A binder for this site on the PIN domain-containing protein from Candidatus Amesbacteria faces a mixed chemical problem. Leucine, valine and alanine form nonpolar surface, while glutamate, lysine and arginine place charges of both signs close by.

Target sequence: MNLVVDASVVLAVLLGEKENSKVVLTLAKAESLLSPMIIFYEVLNGLKYGVTRKRLIKEEAGEAWEKFRELGIEMIEQEGEAEAIFELACDRNISVYDAAYIVLAKKFKCQLLSLDKRLAELV

Starting binder, a nanobody: QVQLVESGGGLVQVGGSLRLSCVVSGSISRIGKMGWYRQAPGKRREMVADISSYGETNYAGSVKGRFTISRDNAKKTSYLQMNNVKPEDTGVYYCRLLFLLEYWGQGTQVTVSS

Predicted starting complex, target first:
Amino acid sequence: MNLVVDASVVLAVLLGEKENSKVVLTLAKAESLLSPMIIFYEVLNGLKYGVTRKRLIKEEAGEAWEKFRELGIEMIEQEGEAEAIFELACDRNISVYDAAYIVLAKKFKCQLLSLDKRLAELV
Amino acid sequence: QVQLVESGGGLVQVGGSLRLSCVVSGSISRIGKMGWYRQAPGKRREMVADISSYGETNYAGSVKGRFTISRDNAKKTSYLQMNNVKPEDTGVYYCRLLFLLEYWGQGTQVTVSS
């Protein structure tokens, strides 16, 4: 089963915020994890903010980054989807970053796993 | 639940060889970084070798050239081939998996005798 994952879910798992959740089980059972390329920067930014907000020290961020690398997320380039992403973002009044995840999930006909239930429902 | 089960431990003569196996079971479709750690009596647990999901390996200096880590992703298994063993290799060997969470096996005893 393929699954599109966003930074909210990934960061929650990497930082131990969903230790007993259905999210961890769902991720563990997925055969492939997919995301737009932007997830790379979103995860790095989330870890950076975790450090500056004193939720973790740099050593912990390094460990979280190692865990991220081991998730094996396939990061999909979406240059050919720009019009679809922009139109969805405008139509639903969401960011193009969020729209990228939805468009990807629709393209591959799979679930979007997100802590923002509104976004998952737009798939 | 995810469980790690080590096997292949036992008694081995100095200079001999032993192969350890670690099988990952439970509700998990993909396997992240796998590793082997050891703990001798009265000492802290130390890294022996690890191997990433994409095949990169690292070894402790004390085992480099004698031990080889490998993995079989289809069997969700890692292997530690221990060649030319020495008395200082004696200890409990633990399998480690880093994926979503950190998981540890219960350990397997390796005893090197003269």
């Amino acid at each position: 089963m393929n699954l599109v994952v966003d930074a909210s879910v990934v960061l929650a798992v990497l930082l131990g915020e969903k230790e007993n959740s259905k999210v961890v089980l769902t991720l563990a059972k997925a055969e492939s994890l997919l995301s737009p390329m932007i997830i790379f920067y979103e995860v790095l930014n989330g870890l950076k903010y975790g450090v500056t907000r004193k939720r973790l020290i740099k050593e912990e961020a390094g460990e979280a980054w190692e865990k991220f690398r081991e998730l094996g997320i396939e990061m999909i380039e979406q240059e050919g989807e720009a019009e679809a992403i922009f139109e969805l973002a405008c139509d639903r009044n969401i960011s193009v970053y969020d729209a990228a995840y939805i468009v990807l999930a629709k393209k591959f006909k799979c679930q979007l796993l997100s802590l923002d239930k509104r976004l998952a429902e737009l798939v | 639940q995810v469980q790690l089960v080590e096997s292949g431990g036992g008694l081995v003569q100095v200079g001999g060889s032993l192969r350890l196996s670690c099988v990952v079971s439970g509700s998990i479709s993909r396997i992240g970084k796998m590793g082997w750690y050891r703990q001798a009596p009265g000492k802290r647990r130390e890294m022996v070798a690890d191997i990433s999901s994409y095949g990169e390996t690292n070894y402790a200096g004390s085992v480099k050239g004698r031990f080889t880590i490998s993995r079989d992703n289809a069997k969700k298994t890692s292997y530690l081939q221990m060649n030319n063993v020495k008395p200082e290799d004696t200890g409990v060997y633990y399998c480690r998996l880093l994926f979503l969470l950190e998981y540890w096996g219960q350990g397997t005893q390796v005893t090197v005798s003269s």

The structures and their effects on binding are all computed predictions, not measurements. Residues are numbered sequentially along each chain, not by an antibody scheme. Each trial edits the parent sequence, meaning the best binder so far, and is compared with it.

Would G32K be a gain or a loss for binding?

Result: A large predicted loss. The binder's Gly32, in the CDR1 loop, only grazes target Glu70, and the lysine variant cannot be placed reliably. Despite the attractive charge nearby, there may be too little room for a long side chain.

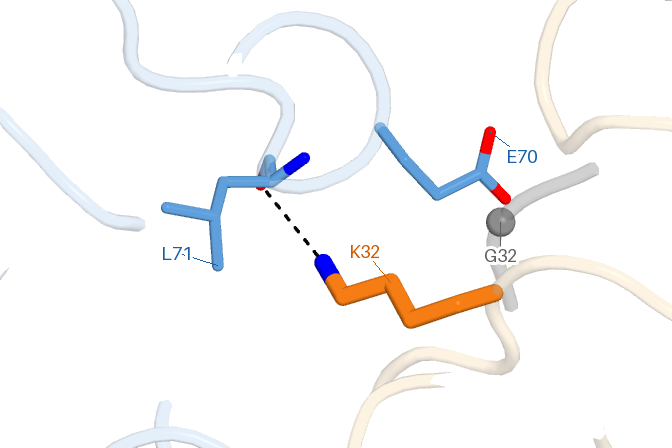
G32K beside target Glu70 and Leu71, with the old side chain gray, the new one orange and target residues blue. These views use one predicted model apiece and draw its polar contacts as dashes; a bond that most other predictions lack is treated as absent in the text.

Does R30M compromise recognition of the target?

Result: Yes, predicted recognition suffers badly. In CDR1, Arg30 lies against target Glu31 and Leu33 and hydrogen-bonds to the backbone of Leu71. Methionine's side chain cannot donate that bond, which may explain why no dependable binding arrangement emerges.

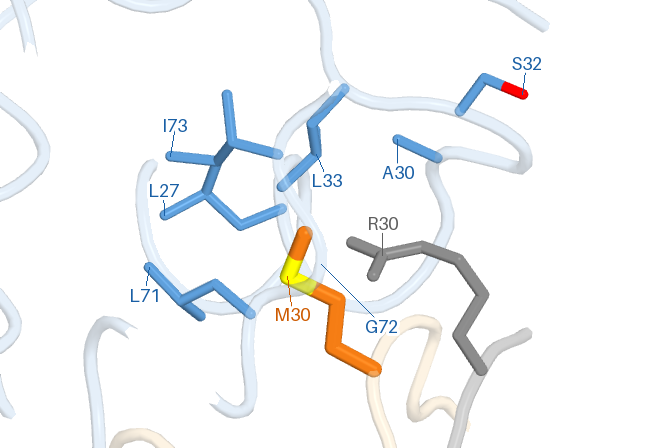
R30M overlaid on the parent's pose, near target Leu33 and Leu71.

Is L98R bad news for binding?

Result: Yes, modelled binding falls sharply. Leu98, in CDR3, rests against target Glu66 and Lys67. Arginine leaves the complex uncertain, perhaps because its positive charge is unwelcome beside Lys67.

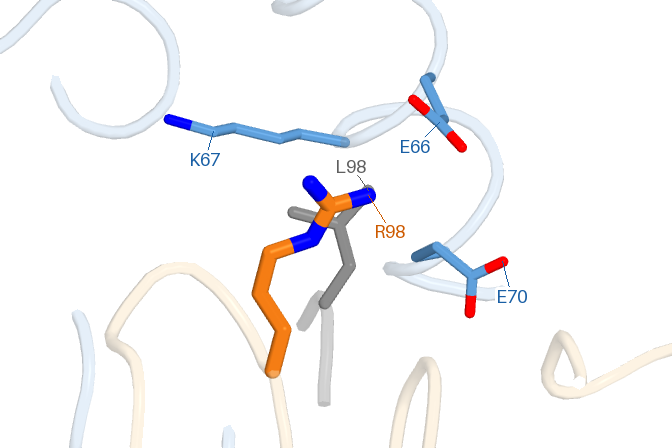
L98R with target Glu66, Lys67 and Glu70.

How would you describe the impact of Y54E on binding?

Result: Strongly negative, by prediction. Tyr54, in CDR2, hydrogen-bonds to target Arg69, whereas the variant finds no convincing position. Glutamate could pair with Arg69 in principle, but it removes an aromatic surface and may repel target Glu70.

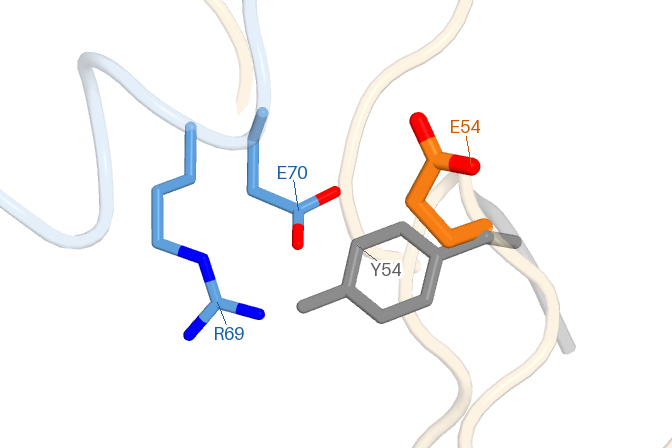
Y54E with target Arg69 and Glu70.

Does R30Y+S53K+L98K bind more poorly than the parent sequence, or more strongly?

Result: Far more poorly, the prediction says. The edits replace Arg30, which bonds to the target backbone, Ser53 of CDR2, which hydrogen-bonds to target Glu70 through backbone and side chain, and Leu98 beside target Lys67. No trustworthy complex results, and no single edit can be blamed.

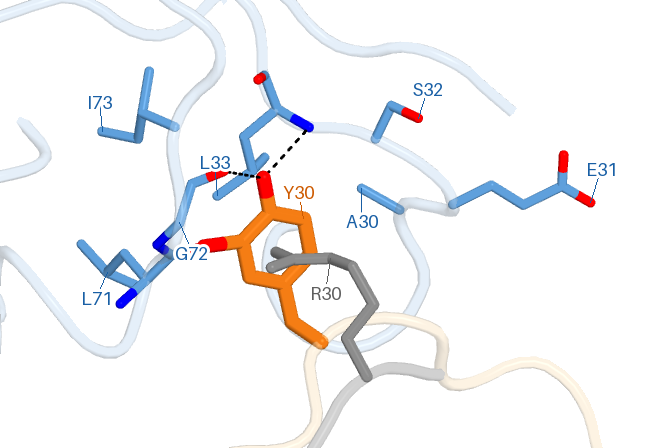
R30Y with target Glu31, Leu33 and Leu71.

In which direction does Y54W shift affinity?

Result: Upward; predicted affinity rises. Tyrosine's hydrogen bond to target Arg69 gives way to tryptophan lying against both Arg69 and Glu70. Charged side chains have hydrocarbon stems, and the broader ring probably covers them better. Y54W joins the parent sequence.

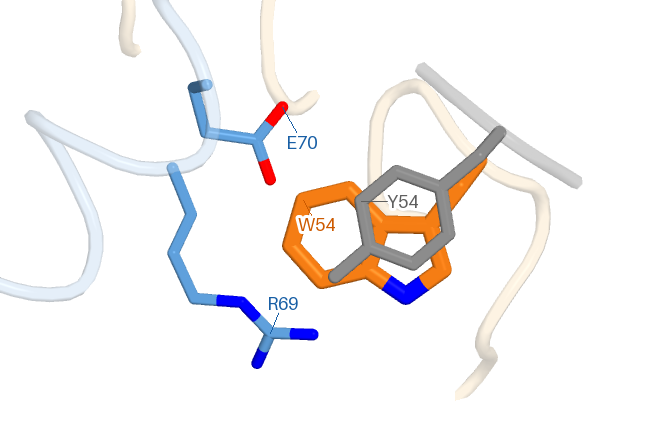
Y54W with target Arg69 and Glu70.

Would L100F be a gain or a loss for binding?

Result: A large computed loss. Leu100, in CDR3, nestles among target Val24, Leu27, Ala28 and Leu71. With phenylalanine the binder's placement becomes doubtful, suggesting that this nonpolar patch cares about shape as well as greasiness.

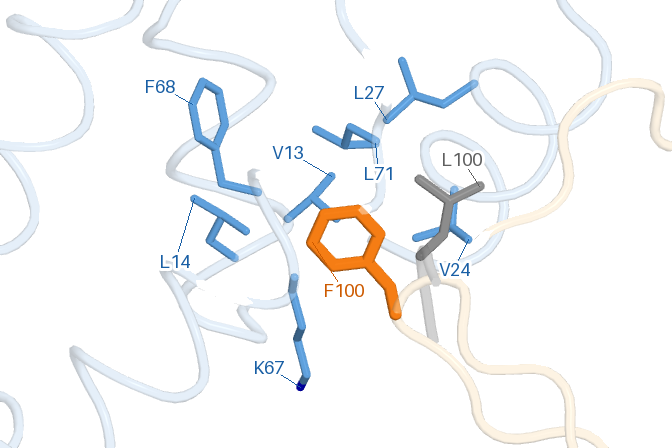
L100F with target Val13, Val24, Leu27 and Leu71.

Does S29H+S52T+L98D compromise recognition of the target?

Result: No, predicted recognition improves. In CDR1, His29 keeps serine's backbone bond with target Ala28 and loses the hydrogen bond to Lys29, but spreads its packing from Lys29 to Ala30 and Glu31. Thr52, in CDR2, only brushes target Glu66 and Glu70, and Asp98 gives up leucine's contact with target Lys67 without forming a steady replacement. Binder Ile28 and Arg30 gain contacts with target Ala28, while binder Lys33 stops leaning on Glu70. The credit cannot be divided among the edits, and all three enter the parent sequence.

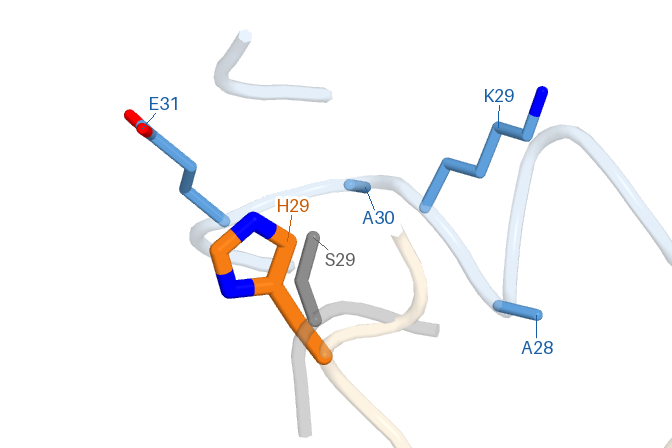
S29H with target Ala28, Lys29, Ala30 and Glu31.

Is R30W bad news for binding?

Result: Yes, binding is expected to suffer greatly. Binder Arg30 now hydrogen-bonds to the backbones of target Ala30, Glu31 and Leu71. Tryptophan probably cannot reproduce a network that draws on arginine's several donors, and the variant has no reliable placement.

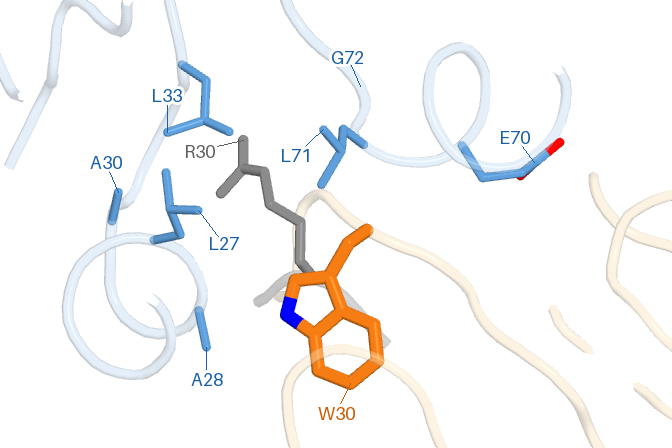
R30W with target Ala30, Leu33 and Leu71.

How would you describe the impact of H29S+R30E+K33M?

Result: Strongly negative in the prediction, with no credible complex. Binder position 29 loses its ring, position 30 trades hydrogen-bond donors for acceptors, and position 33, in CDR1, loses the charge behind its salt bridge to target Glu66. Any of these could contribute.

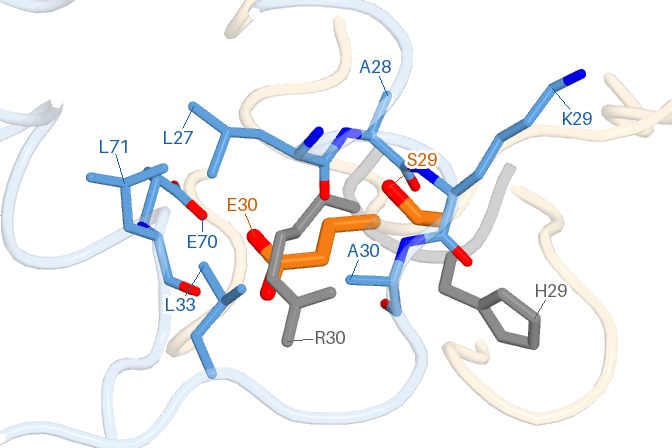
R30E and H29S overlaid on the parent's pose, near target Lys29, Ala30 and Leu71.

Does W54F bind more poorly than the parent sequence, or more strongly?

Result: More poorly, as modelled. Binder Trp54 by now covers target Glu66, Arg69 and Glu70, while phenylalanine reaches only the last two. A new salt bridge from binder Glu56 to target Arg69 apparently fails to make up for the smaller ring.

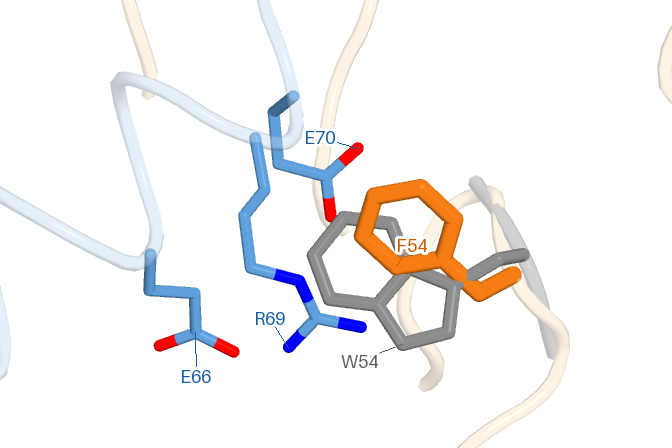
W54F with target Glu66, Arg69 and Glu70.

In which direction does K33H shift affinity?

Result: Downward; computed affinity drops. The salt bridge from binder Lys33 to target Glu66 disappears, and histidine merely skims Glu70. Other contacts shift too, but the likely cause is that histidine is shorter and mostly uncharged.

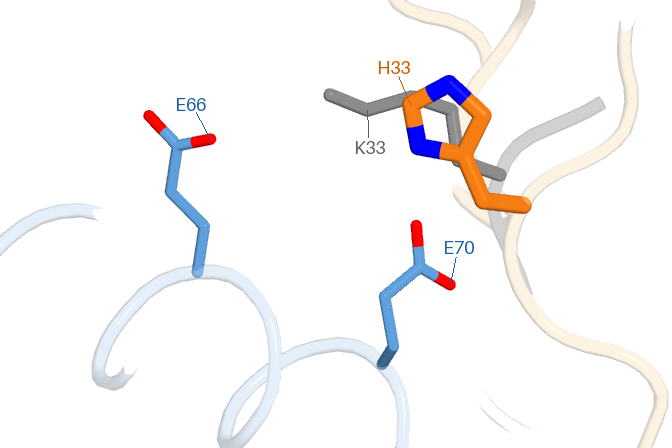
K33H with target Glu66 and Glu70.

Would E56Y be a gain or a loss for binding?

Result: A predicted loss. Glu56, in CDR2, sits near the like charge of target Glu66, and tyrosine makes no lasting contact. Removing a repulsion ought to help, so the contacts do not explain this outcome.

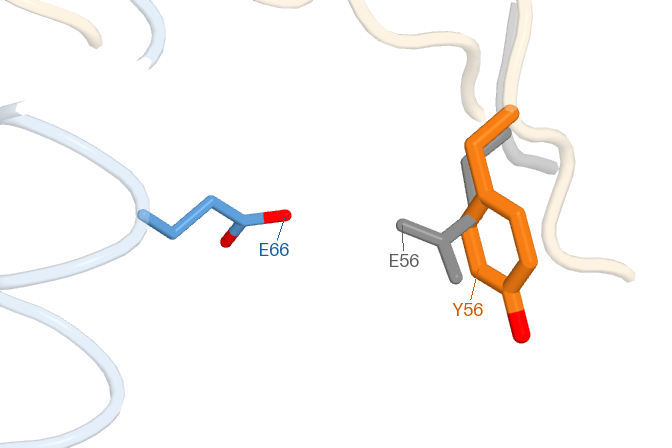
E56Y with target Glu66.

Does S27D+R30A+G32S compromise recognition of the target?

Result: Yes, severely, according to the prediction. In CDR1, Ser27 and Gly32 have only glancing contact with target Lys29 and Glu70, respectively. Losing the hydrogen bonds of binder Arg30 is a plausible reason that the variant cannot be placed with confidence, though the edits are not separated here.

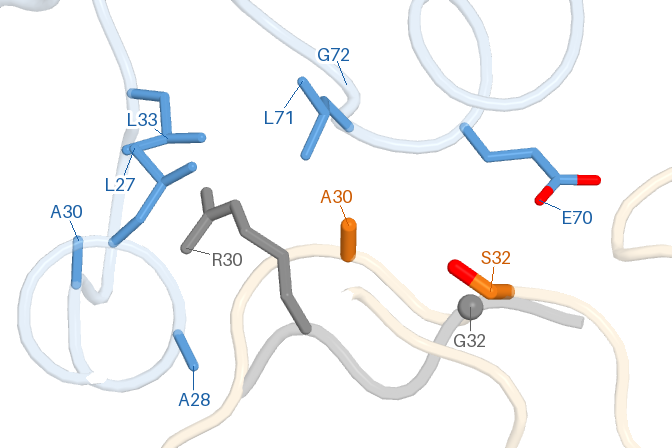
R30A and G32S with target Leu33, Glu70 and Leu71.

Is F99L bad news for binding?

Result: No, very good news: predicted binding rises greatly. Leu99, in CDR3, touches the same target residues as phenylalanine, namely Lys67, Glu70 and Leu71. Elsewhere, binder Lys33 and Thr52 settle against target Glu66, and binder Arg30 gains a hydrogen bond to the backbone of Leu27, while CDR1 gives up backbone bonds and some packing with target Ala28. The smaller side chain may let the whole binder seat better. F99L joins the parent sequence.

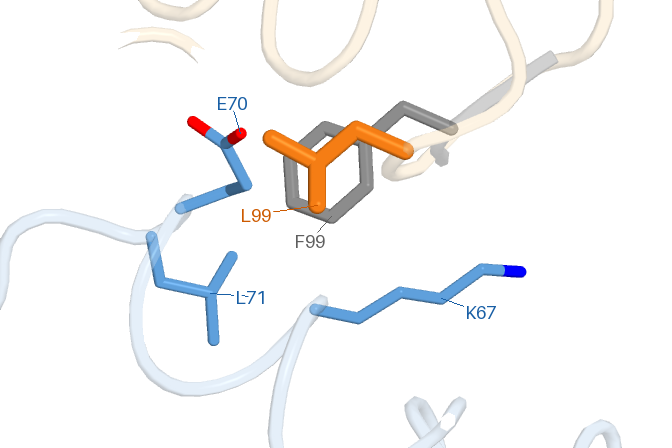
F99L with target Lys67, Glu70 and Leu71.

How would you describe the impact of L100M on binding?

Result: Negative, by prediction. Methionine keeps leucine's contacts with target Leu27, Ala28 and Leu71 and adds Val13, but binder Arg30 loses its bond to the Leu27 backbone. The longer, more flexible chain may fit less well despite its reach.

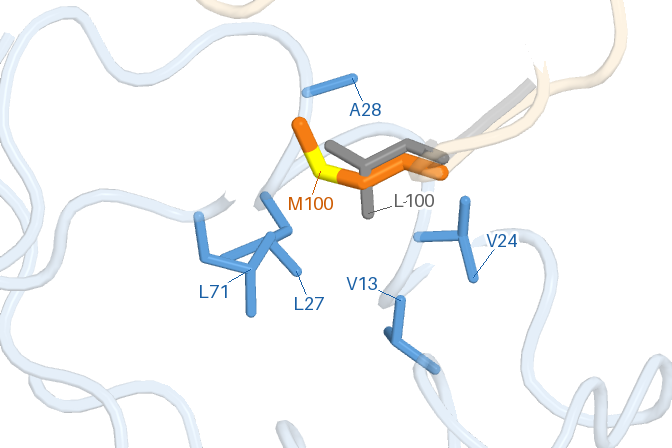
L100M with target Val13, Leu27, Ala28 and Leu71.

Made in the current parent sequence, does L100F give poorer binding or stronger?

Result: Poorer modelled binding. This time phenylalanine can be placed, adding target Val13 and Val24 to leucine's contacts, and CDR1 regains its backbone bonds with target Ala28. However, binder Arg30 loses its bond to target Leu27, and binder Leu101 leaves target Val24. The ring's bulk seems to disturb the seating.

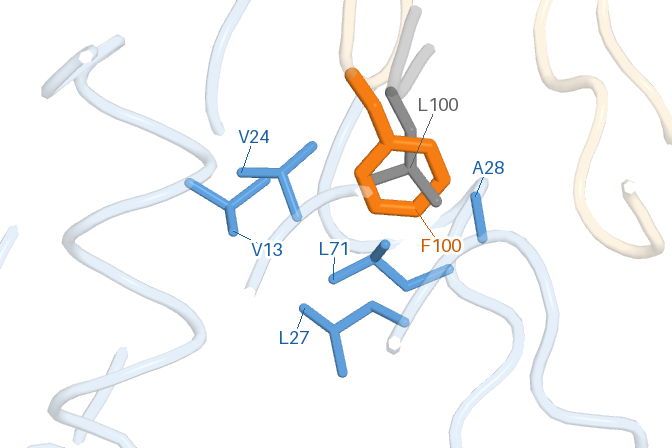
L100F with target Val13, Val24, Leu27, Ala28 and Leu71.

In which direction does W54R shift affinity?

Result: Steeply downward, as computed. Arginine forms salt bridges with target Glu66 and Glu70, where tryptophan simply packed, but it brings a positive charge against target Arg69. Binder Lys33 also loses its packing and salt bridge with Glu66. The new ion pairs probably cannot repay the repulsion, the missing ring and the lost lysine contact.

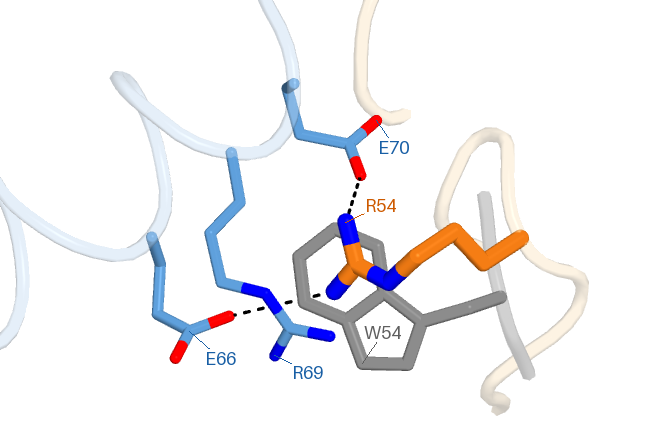
W54R with target Glu66, Arg69 and Glu70.

The best design overall carries S29H+S52T+Y54W+L98D+F99L. Its interface is modelled with confidence, and it is predicted to bind far better than the starting nanobody.

Final sequence: QVQLVESGGGLVQVGGSLRLSCVVSGSIHRIGKMGWYRQAPGKRREMVADITSWGETNYAGSVKGRFTISRDNAKKTSYLQMNNVKPEDTGVYYCRLDLLLEYWGQGTQVTVSS

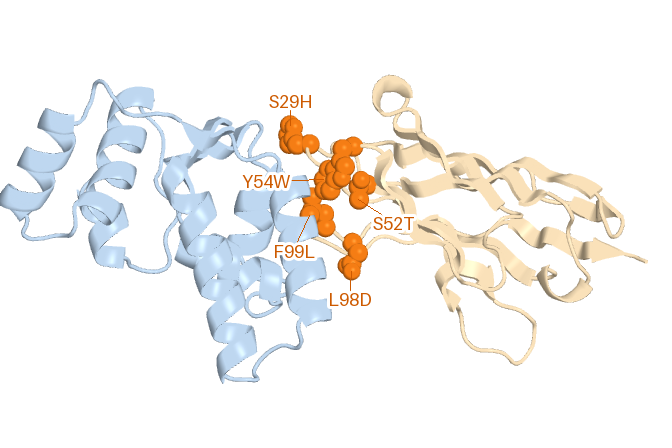
The final complex, with the target pale blue, the binder pale orange and side chains that differ from the start as orange spheres.

In CDR1, the predictions favor arginine at binder position 30, bonding to the backbones of target Leu27, Ala30, Glu31 and Leu71, and lysine at 33, paired with target Glu66. In CDR2, they favor tryptophan at 54, a broad, neutral ring across target Glu66, Arg69 and Glu70, with binder Ser53 hydrogen-bonding to Glu70. In CDR3, they favor leucines at 99 and 100, both against target Leu71. The binder's His29, Thr52 and Asp98 are supported only as a group, although Asp98 does form a salt bridge with target Lys67 in the final model.

The same predictions argue against replacing binder Arg30, putting lysine at 32 or a positive charge at 98, and giving position 54 either charge or a smaller ring. They also disfavor phenylalanine at 99 or 100, methionine at 100 and, for unclear reasons, tyrosine at 56. On this target, a side chain that touches more residues is favored only when it also suits the rest of the interface.